# Reading the interface of a minibinder against a DUF4625 protein

The surface this binder covers is a stretch of beta strands and neighbouring loops, where greasy side chains sit among polar and charged ones. It belongs to a DUF4625 domain-containing protein from Verrucomicrobiae.

Target sequence: MKKFLPLIALVATLNAGERPALYPFDVTLGGTKAEMKAGNELFAEVSKPVAADAVLSIEKQVPMLIINAFPCGDDGSIEEDQPAAVIFAQNVKEVKLDATMDKNKLKPGSYLANVVADDKTSRIVFVVAAPDTKPAVDFSKVLGFLKKKTQGDK

Starting design, a helical minibinder of 63 residues: SMKAKIRMLIKAVKDPKLFKQLERAFGGMSRKRLRRLIRKFIRIAKEEGVDSSELEKLLRRVR

The predicted pose of the binder on its target:
Amino acid sequence: MKKFLPLIALVATLNAGERPALYPFDVTLGGTKAEMKAGNELFAEVSKPVAADAVLSIEKQVPMLIINAFPCGDDGSIEEDQPAAVIFAQNVKEVKLDATMDKNKLKPGSYLANVVADDKTSRIVFVVAAPDTKPAVDFSKVLGFLKKKTQGDK
Amino acid sequence: SMKAKIRMLIKAVKDPKLFKQLERAFGGMSRKRLRRLIRKFIRIAKEEGVDSSELEKLLRRVR
Repeated sequence: MKKFLPLIALVATLNAGERPALYPFDVTLGGTKAEMKAGNELFAEVSKPVAADAVLSIEKQVPMLIINAFPCGDDGSIEEDQPAAVIFAQNVKEVKLDATMDKNKLKPGSYLANVVADDKTSRIVFVVAAPDTKPAVDFSKVLGFLKKKTQGDK
Repeated sequence: SMKAKIRMLIKAVKDPKLFKQLERAFGGMSRKRLRRLIRKFIRIAKEEGVDSSELEKLLRRVR
């Protein structure tokens, strides 16, 4: 059985001055391009909250676009046992966030997503908001969680 | 449509190039969660009248 690649292997190869392995292509969500912040090489951030049916786009049409989203805990943790939204579409450059493989929509909250196209993965964080949505998770805590997981996966 | 989406997932499971992309998308998930997700996809396939055998094979490969 093939094993899935751990997050640690992707991070360990980053070098200063190169495009991070975890954001090799730009992702736009809800009209806002995700941006890497200074000092963060593990994911890009979508600065504006989005609706649960926001459009995610990339710069070119791809044979398959896959998105797997994980909720962020208040402490910045990423829970593997929490429901994930899985979205994929064929021969597209964009897809709506509510085009999930199940009938569920993303609840209001903060998320980390792997966006996979052309054998590359861009990792983004974003907030799904509704009128009474709680404040967004501090994504610096998510950065800390991922760094600790990278260093602690002895 | 959901039927079309589940058919596309099954095609990706069968195609080595597309399966690598699925592996990248699901990287970092625990085996327990991945098995739960595959079971959900099997249920959806049956609800949509789509043959779920390839997904059932995939579930057996993830232990």

Every structure and outcome here is computed, and none has been confirmed by experiment. Substitutions are always in the binder, and each trial is compared with the current lead, initially the starting design.

## Trial 1: Q21L, R24E and F41N

Binder Gln21 and Arg24 rest on target Val116, with Arg24 also hydrogen bonding to the Asp119 backbone. Binder Phe41 covers target Val86 and Met101. Does this variant match, exceed or fall short of the current lead?

Result: It is predicted to fall short, with no reliable placement on the target. An acid near Asp119 and the loss of an aromatic ring are both plausible costs.

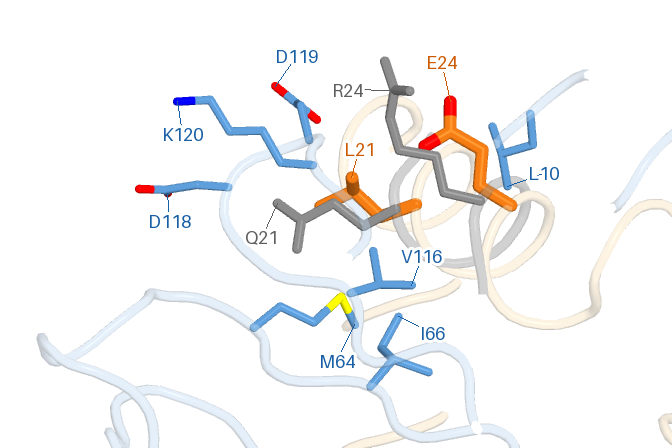
Q21L and R24E near target Val116 and Asp119, with old side chains gray, new ones orange and target residues blue. Throughout, dashed lines are the polar contacts of just the one model drawn; only those that persist from model to model count as bonds in the text.

## Trial 2: L58R

Binder Leu58, in helix 4, has no lasting contact with the target. If we introduce L58R, does binding go down?

Result: No, predicted binding holds about steady, and the lead stays. Arginine also stays clear of the target, which probably explains the indifference.

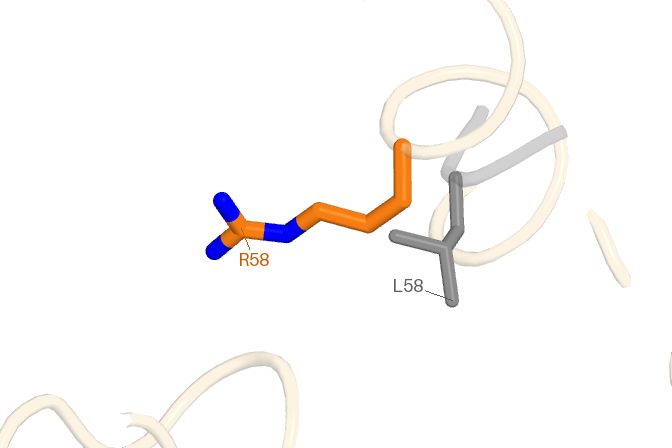
L58R, with no target residue near enough to draw.

## Trial 3: K5Q and R24M

Binder Lys5 hydrogen bonds to the target's Ala99 backbone and leans on Met101, while Arg24 meets target Val116 and Asp119. Is this pair a good or bad idea for binding?

Result: A good idea: predicted affinity rises, making this the current lead. Gln5 keeps the old contacts and adds both packing and a backbone hydrogen bond at target Phe88. Met24 gives up its hydrogen bond but reaches target Lys120. An amide can both donate and accept hydrogen bonds, which may suit exposed backbone, though either substitution could be responsible.

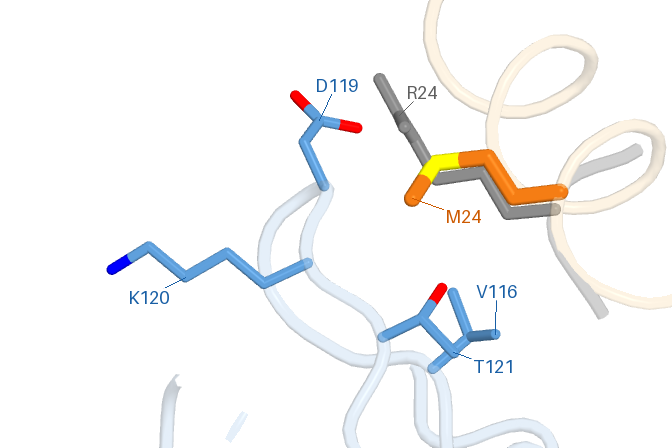
R24M beside target Val116, Asp119 and Lys120.

## Trial 4: A12E and K40S

Binder Ala12 sits against target Met64, and Lys40 against target Asp102. How does the variant compare with the current lead?

Result: It falls far short in the prediction, and its position is uncertain. Glutamate may crowd a greasy spot, while serine removes a positive charge beside an acid.

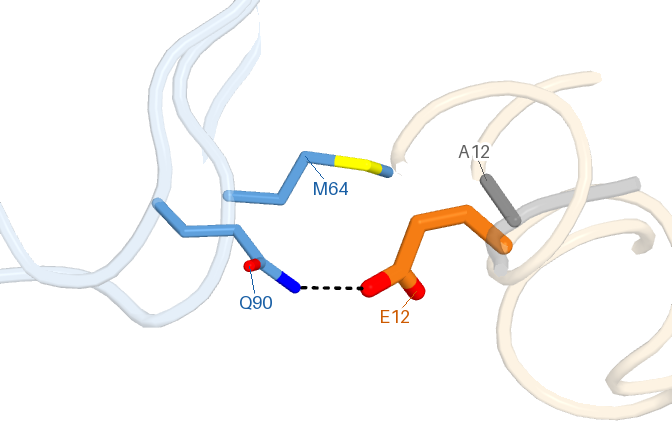
A12E near target Met64 and Gln90.

## Trial 5: M24D and F26L

Binder Met24 touches target Val116, Asp119 and Lys120, and Phe26 lies across target Asn68, Val86 and Phe88. Do these substitutions weaken binding?

Result: Yes, predicted binding drops, and no dependable pose emerges. As in trial 1, an acid at position 24 might be repelled by Asp119, but losing the ring could matter as much.

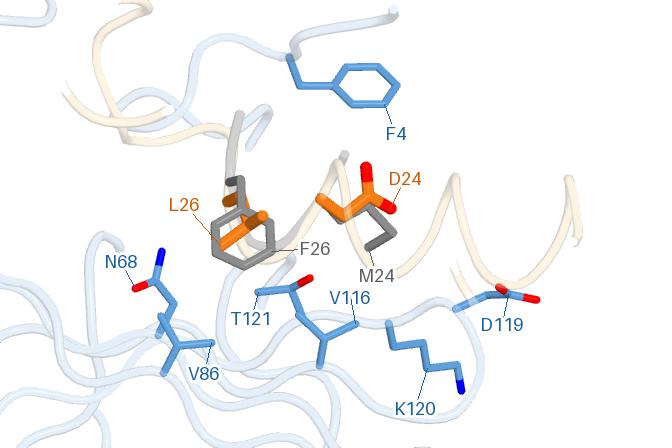
M24D and F26L among target Asn68, Val86, Val116 and Asp119.

## Trial 6: L22N

In the current lead, binder Leu22 presses on target Phe88. Is asparagine here a good or bad idea?

Result: A bad one: predicted binding drops sharply, leaving the pose in doubt. This lone substitution suggests that the contact with Phe88 needs a hydrophobic side chain, which may also support the binder's fold.

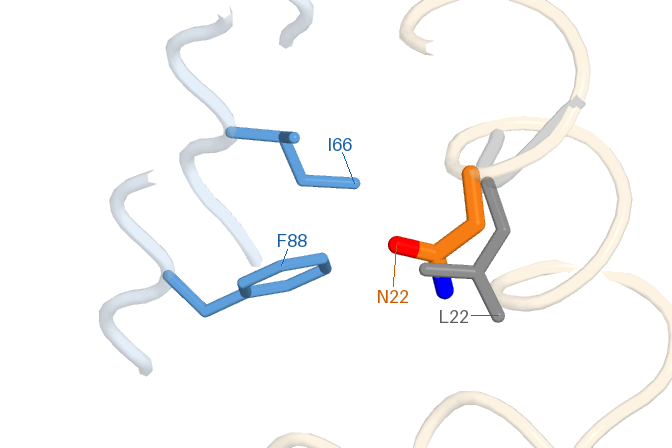
L22N next to target Ile66 and Phe88.

## Trial 7: F26L and F41V

Binder Phe26 covers target Asn68, Val86 and Phe88, while Phe41 meets target Met101. Does the variant keep pace with the current lead?

Result: It is predicted to fall short, without a trustworthy pose. Both replacements remain hydrophobic, so size or shape probably matters at one or both sites.

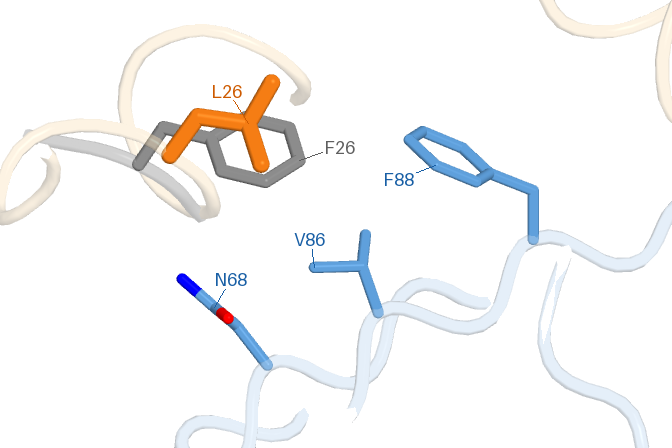
F26L by target Asn68, Val86 and Phe88.

## Trial 8: Q5S, M29F and I44L

Binder Gln5 bridges the target's Phe88 and Ala99 backbones, Met29 touches target Phe70, and Ile44 touches target Asp102. Does binding go down with these three?

Result: Yes, modelled binding drops, and the placement is unclear. Serine is probably too short to make the bridge, though the other substitutions may contribute.

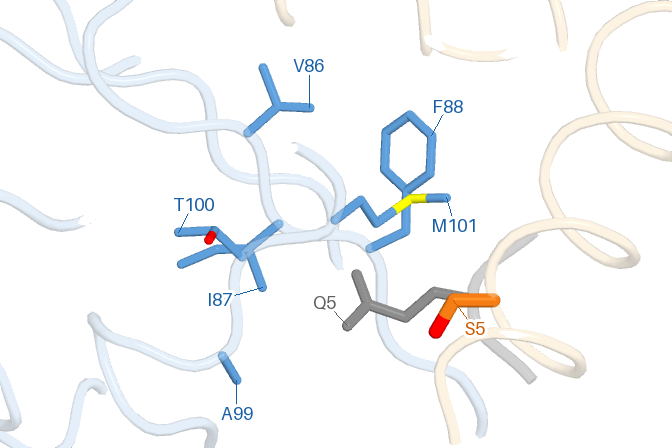
Q5S near target Phe88, Ala99 and Met101.

## Trial 9: M2Q, L22P and I44A

Binder Met2 rests on target Met101 and Lys103, Leu22 on target Phe88, and Ile44 on target Asp102. Good idea or bad?

Result: Bad, with a large predicted loss and no settled pose. All three sacrifice hydrophobic surface, and proline may also disrupt helix 2.

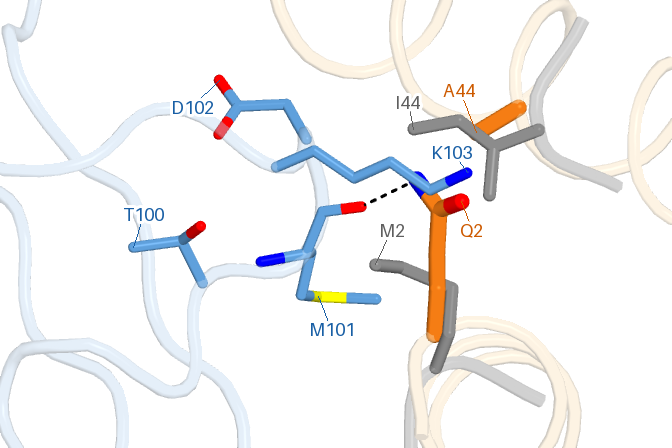
M2Q and I44A around target Met101, Asp102 and Lys103.

## Trial 10: M8F and A12P

Binder Met8 and Ala12 both touch target Met64, and Met8 also reaches Gln90. Where does this variant stand against the current lead?

Result: Far behind in predicted binding, with an unreliable pose. Proline could distort helix 1, so this says little about phenylalanine alone.

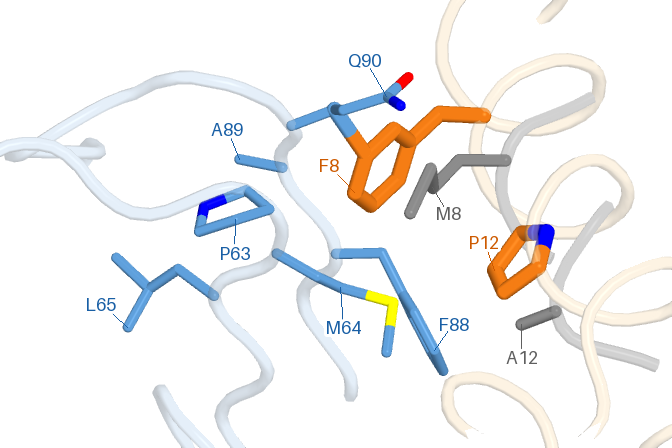
M8F and A12P beside target Met64, Phe88 and Gln90.

## Trial 11: L18V and S30Q

Binder Leu18 lies against target Met64, while Ser30 only grazes target Glu80 and Asp81. Does this pair reduce binding?

Result: Yes, predicted binding falls, and the binder cannot be placed with confidence. Valine's shorter reach and weaker preference for helices are possible causes, though S30Q may share the blame.

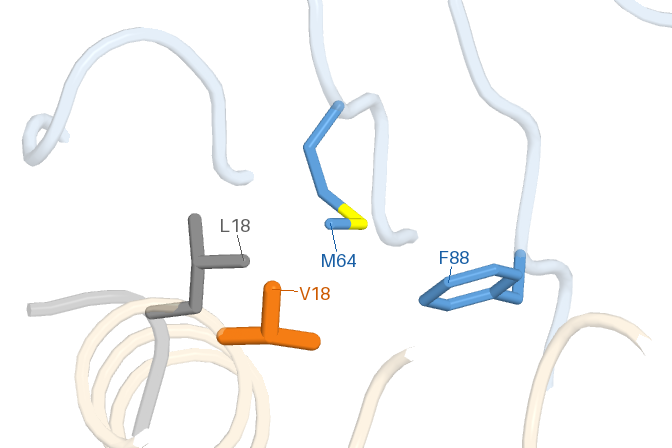
L18V near target Met64 and Phe88.

## Trial 12: M8I

Binder Met8 contacts target Met64 and Gln90. Is isoleucine a good or bad idea?

Result: A good one: predicted affinity rises, and M8I joins the current lead. Ile8 trades Met64 for target Phe88 and Ala89 while keeping Gln90. The branched side chain seems to fit this strand better, even though binder Gln21 also loses touch with Met64.

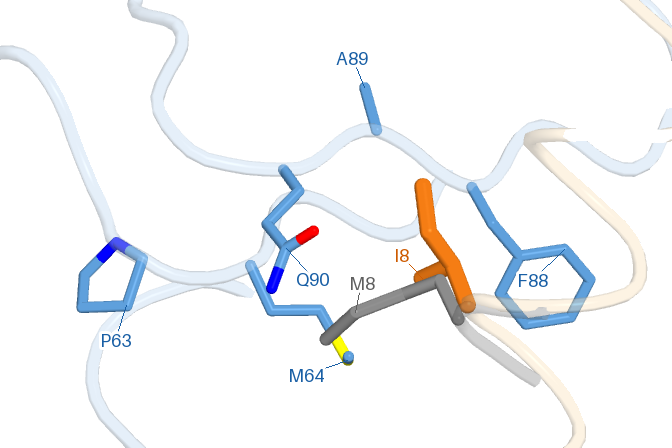
M8I among target Met64, Phe88, Ala89 and Gln90.

## Trial 13: L18M, R33G and E54A

Binder Leu18 meets target Met64, Arg33 now meets target Asp81, and Glu54 has no stable target contact. Does the variant match, exceed or trail the current lead?

Result: It exceeds it in the prediction, and all three carry forward. Met18 keeps Met64, Gly33 just brushes Asp81, and Ala54 stays off the target. Binder Gln21 gains a hydrogen bond to the target's Asp119 backbone, but the contacts do not clearly explain the improvement.

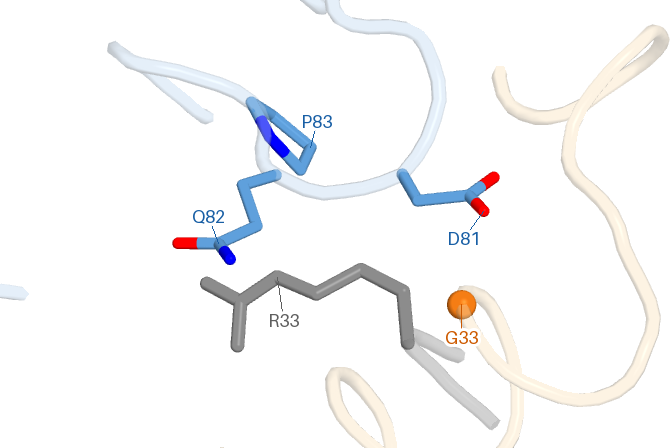
R33G beside target Asp81, Gln82 and Pro83.

## Trial 14: A25G, R36K and L37D

Binder Ala25 sits on target Ile66, and its backbone hydrogen bonds to Asn68 and Asn114. Binder Arg36 skims target Gln82, and Leu37 skims Pro83 and Val86. Does binding go down?

Result: Yes, predicted binding drops steeply. Gly25 keeps only the Asn68 bond, Lys36 remains peripheral, and Asp37 presses on Pro83. Binder Gln21 also loses its bonds to the target backbone. Glycine may loosen helix 2, and aspartate probably suits its nonpolar surroundings poorly.

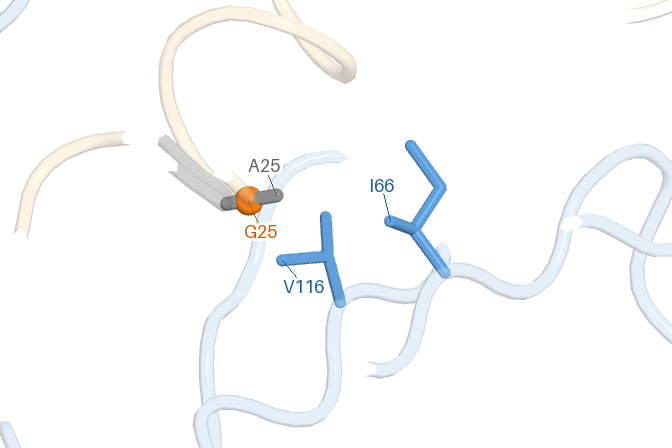
A25G near target Ile66 and Val116.

## Trial 15: L9M, M18R and F26Y

Binder Leu9 touches target Phe88, Met18 touches target Met64, and Phe26 spans target Asn68, Val86 and Phe88. Is this trio a good or bad idea?

Result: A bad idea, with a large fall in predicted affinity. Met9 and Arg18 keep their partners, while Tyr26 hydrogen bonds to Asn68 but leaves Val86. Binder Gln21 loses target Asp119, and Met29 loses target Phe70. Added polarity on a greasy surface may cost more than the new bond returns.

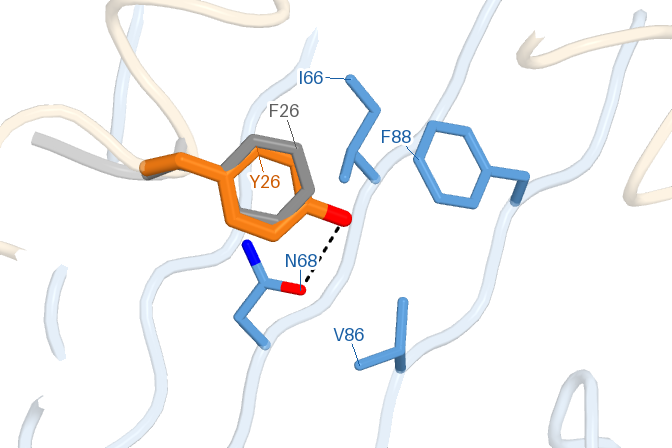
F26Y by target Asn68, Val86 and Phe88, with the old binder overlaid on the new pose.

## Trial 16: Q5N and R36V

Binder Gln5 bonds to the target's Phe88 and Ala99 backbones and packs against Phe88 and Met101. Arg36 lightly touches target Gln82. How does the variant measure up?

Result: It is predicted to fall short of the current lead. Asn5 retains only Met101, and Val36 has no lasting contact. Being one carbon shorter, asparagine probably cannot reach the backbone groups.

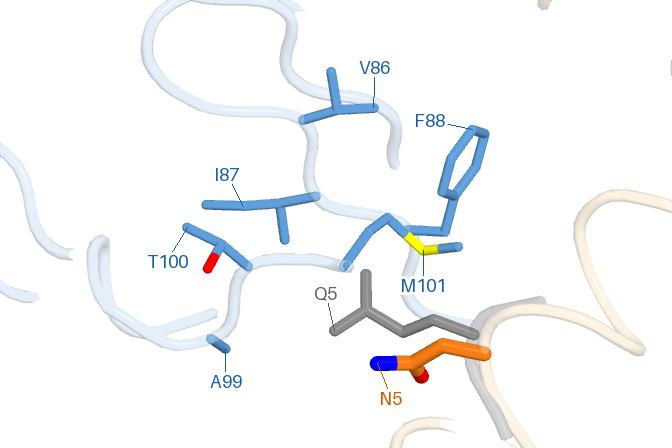
Q5N near target Phe88, Ala99 and Met101.

## Trial 17: Q5L and M29S

Binder Gln5 links the target's Phe88 and Ala99 backbones, while Met29 contacts target Phe70, Asp81 and Pro83. Does binding decline with this pair?

Result: Yes, predicted binding declines heavily. Leu5 touches only Met101, and its side chain cannot hydrogen bond. Ser29 keeps Phe70 and bonds to target Asn68 but loses Asp81 and Pro83. Either loss could drive the decline.

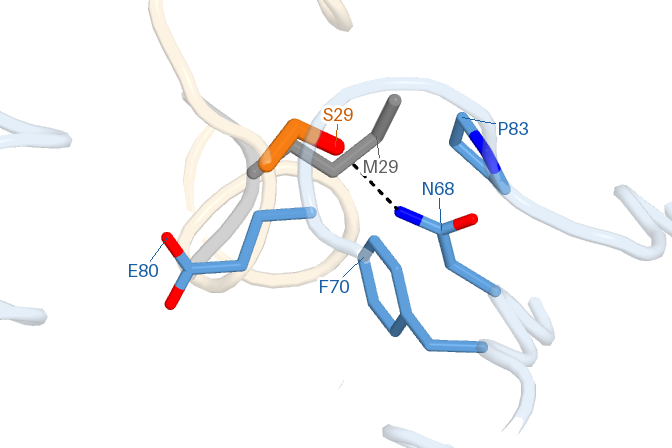
M29S near target Asn68, Phe70 and Pro83, with the old binder overlaid on the new pose.

## Trial 18: L9D, Q21W and F41W

Binder Leu9 meets target Phe88, and Phe41 meets target Met101. Binder Gln21 rests on target Val116 and bonds to the Asp118 and Asp119 backbones. Good idea or bad?

Result: Bad: predicted binding falls a long way, with no convincing pose. A charge against Phe88 is likely costly, and the tryptophans may not fit.

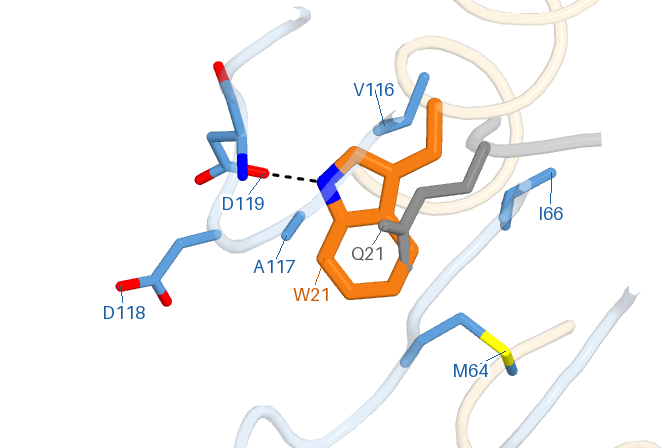
Q21W near target Val116, Asp118 and Asp119.

## Trial 19: I8L and G28H

Binder Ile8 now contacts target Met64, Phe88, Ala89 and Gln90, while Gly28 grazes target Glu80. Does the variant match, exceed or trail the current lead?

Result: It is predicted to exceed it, and both substitutions are kept. Leu8 and His28 have the same partners as before, while binder Leu37 gains target Pro83 and Phe41 gains target Val86. Leucine's preference for helices might help, but neither substitution is tested alone.

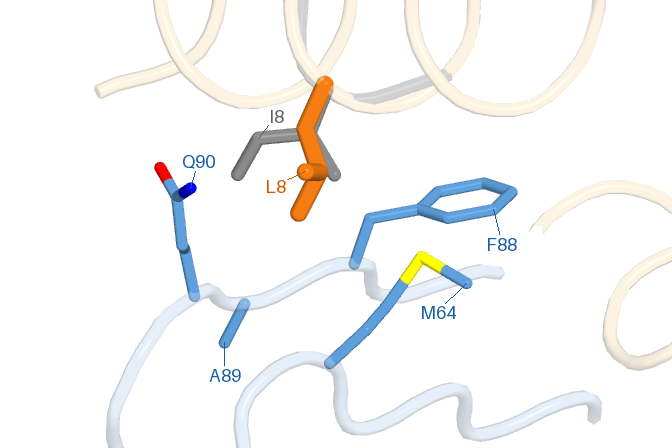
I8L among target Met64, Phe88, Ala89 and Gln90, with the old binder overlaid on the new pose.

## What this target wants

The best design is the one from trial 19: SMKAQIRLLIKAVKDPKMFKQLEMAFGHMSRKGLRRLIRKFIRIAKEEGVDSSALEKLLRRVR

It carries K5Q, M8L, L18M, R24M, G28H, R33G and E54A. Its modelled interface is confident, and it is predicted to bind far better than the start.

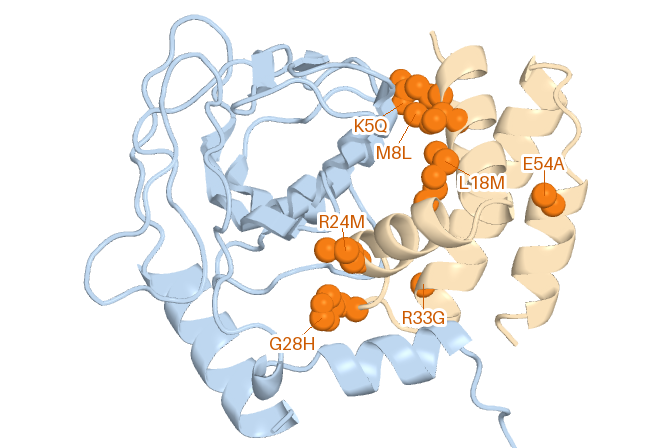
The final complex, with the target pale blue, the binder pale orange and side chains that differ from the start as orange spheres.

The predictions favor hydrophobic cover for target Met64, Ile66, Val86, Phe88 and Met101. On the binder, that means leucine or isoleucine at 8, leucine at 9 and 22, methionine at 2 and 18, phenylalanine at 26 and 41, and small alanines at 12 and 25. Only positions 8 and 22 among these are tested singly, so the rest is more tentative.

At the edges, the favored designs use Gln5 to reach the target's Phe88 and Ala99 backbones, and Gln21 to reach those of Asp118 and Asp119. Binder Met24 lies on target Val116, Met29 on target Phe70, and Lys40 forms a salt bridge with target Asp102.

The predictions argue against polar or charged side chains on the greasy patch, acids at 24, prolines in the contacting helices, and shorter or nonpolar replacements for Gln5.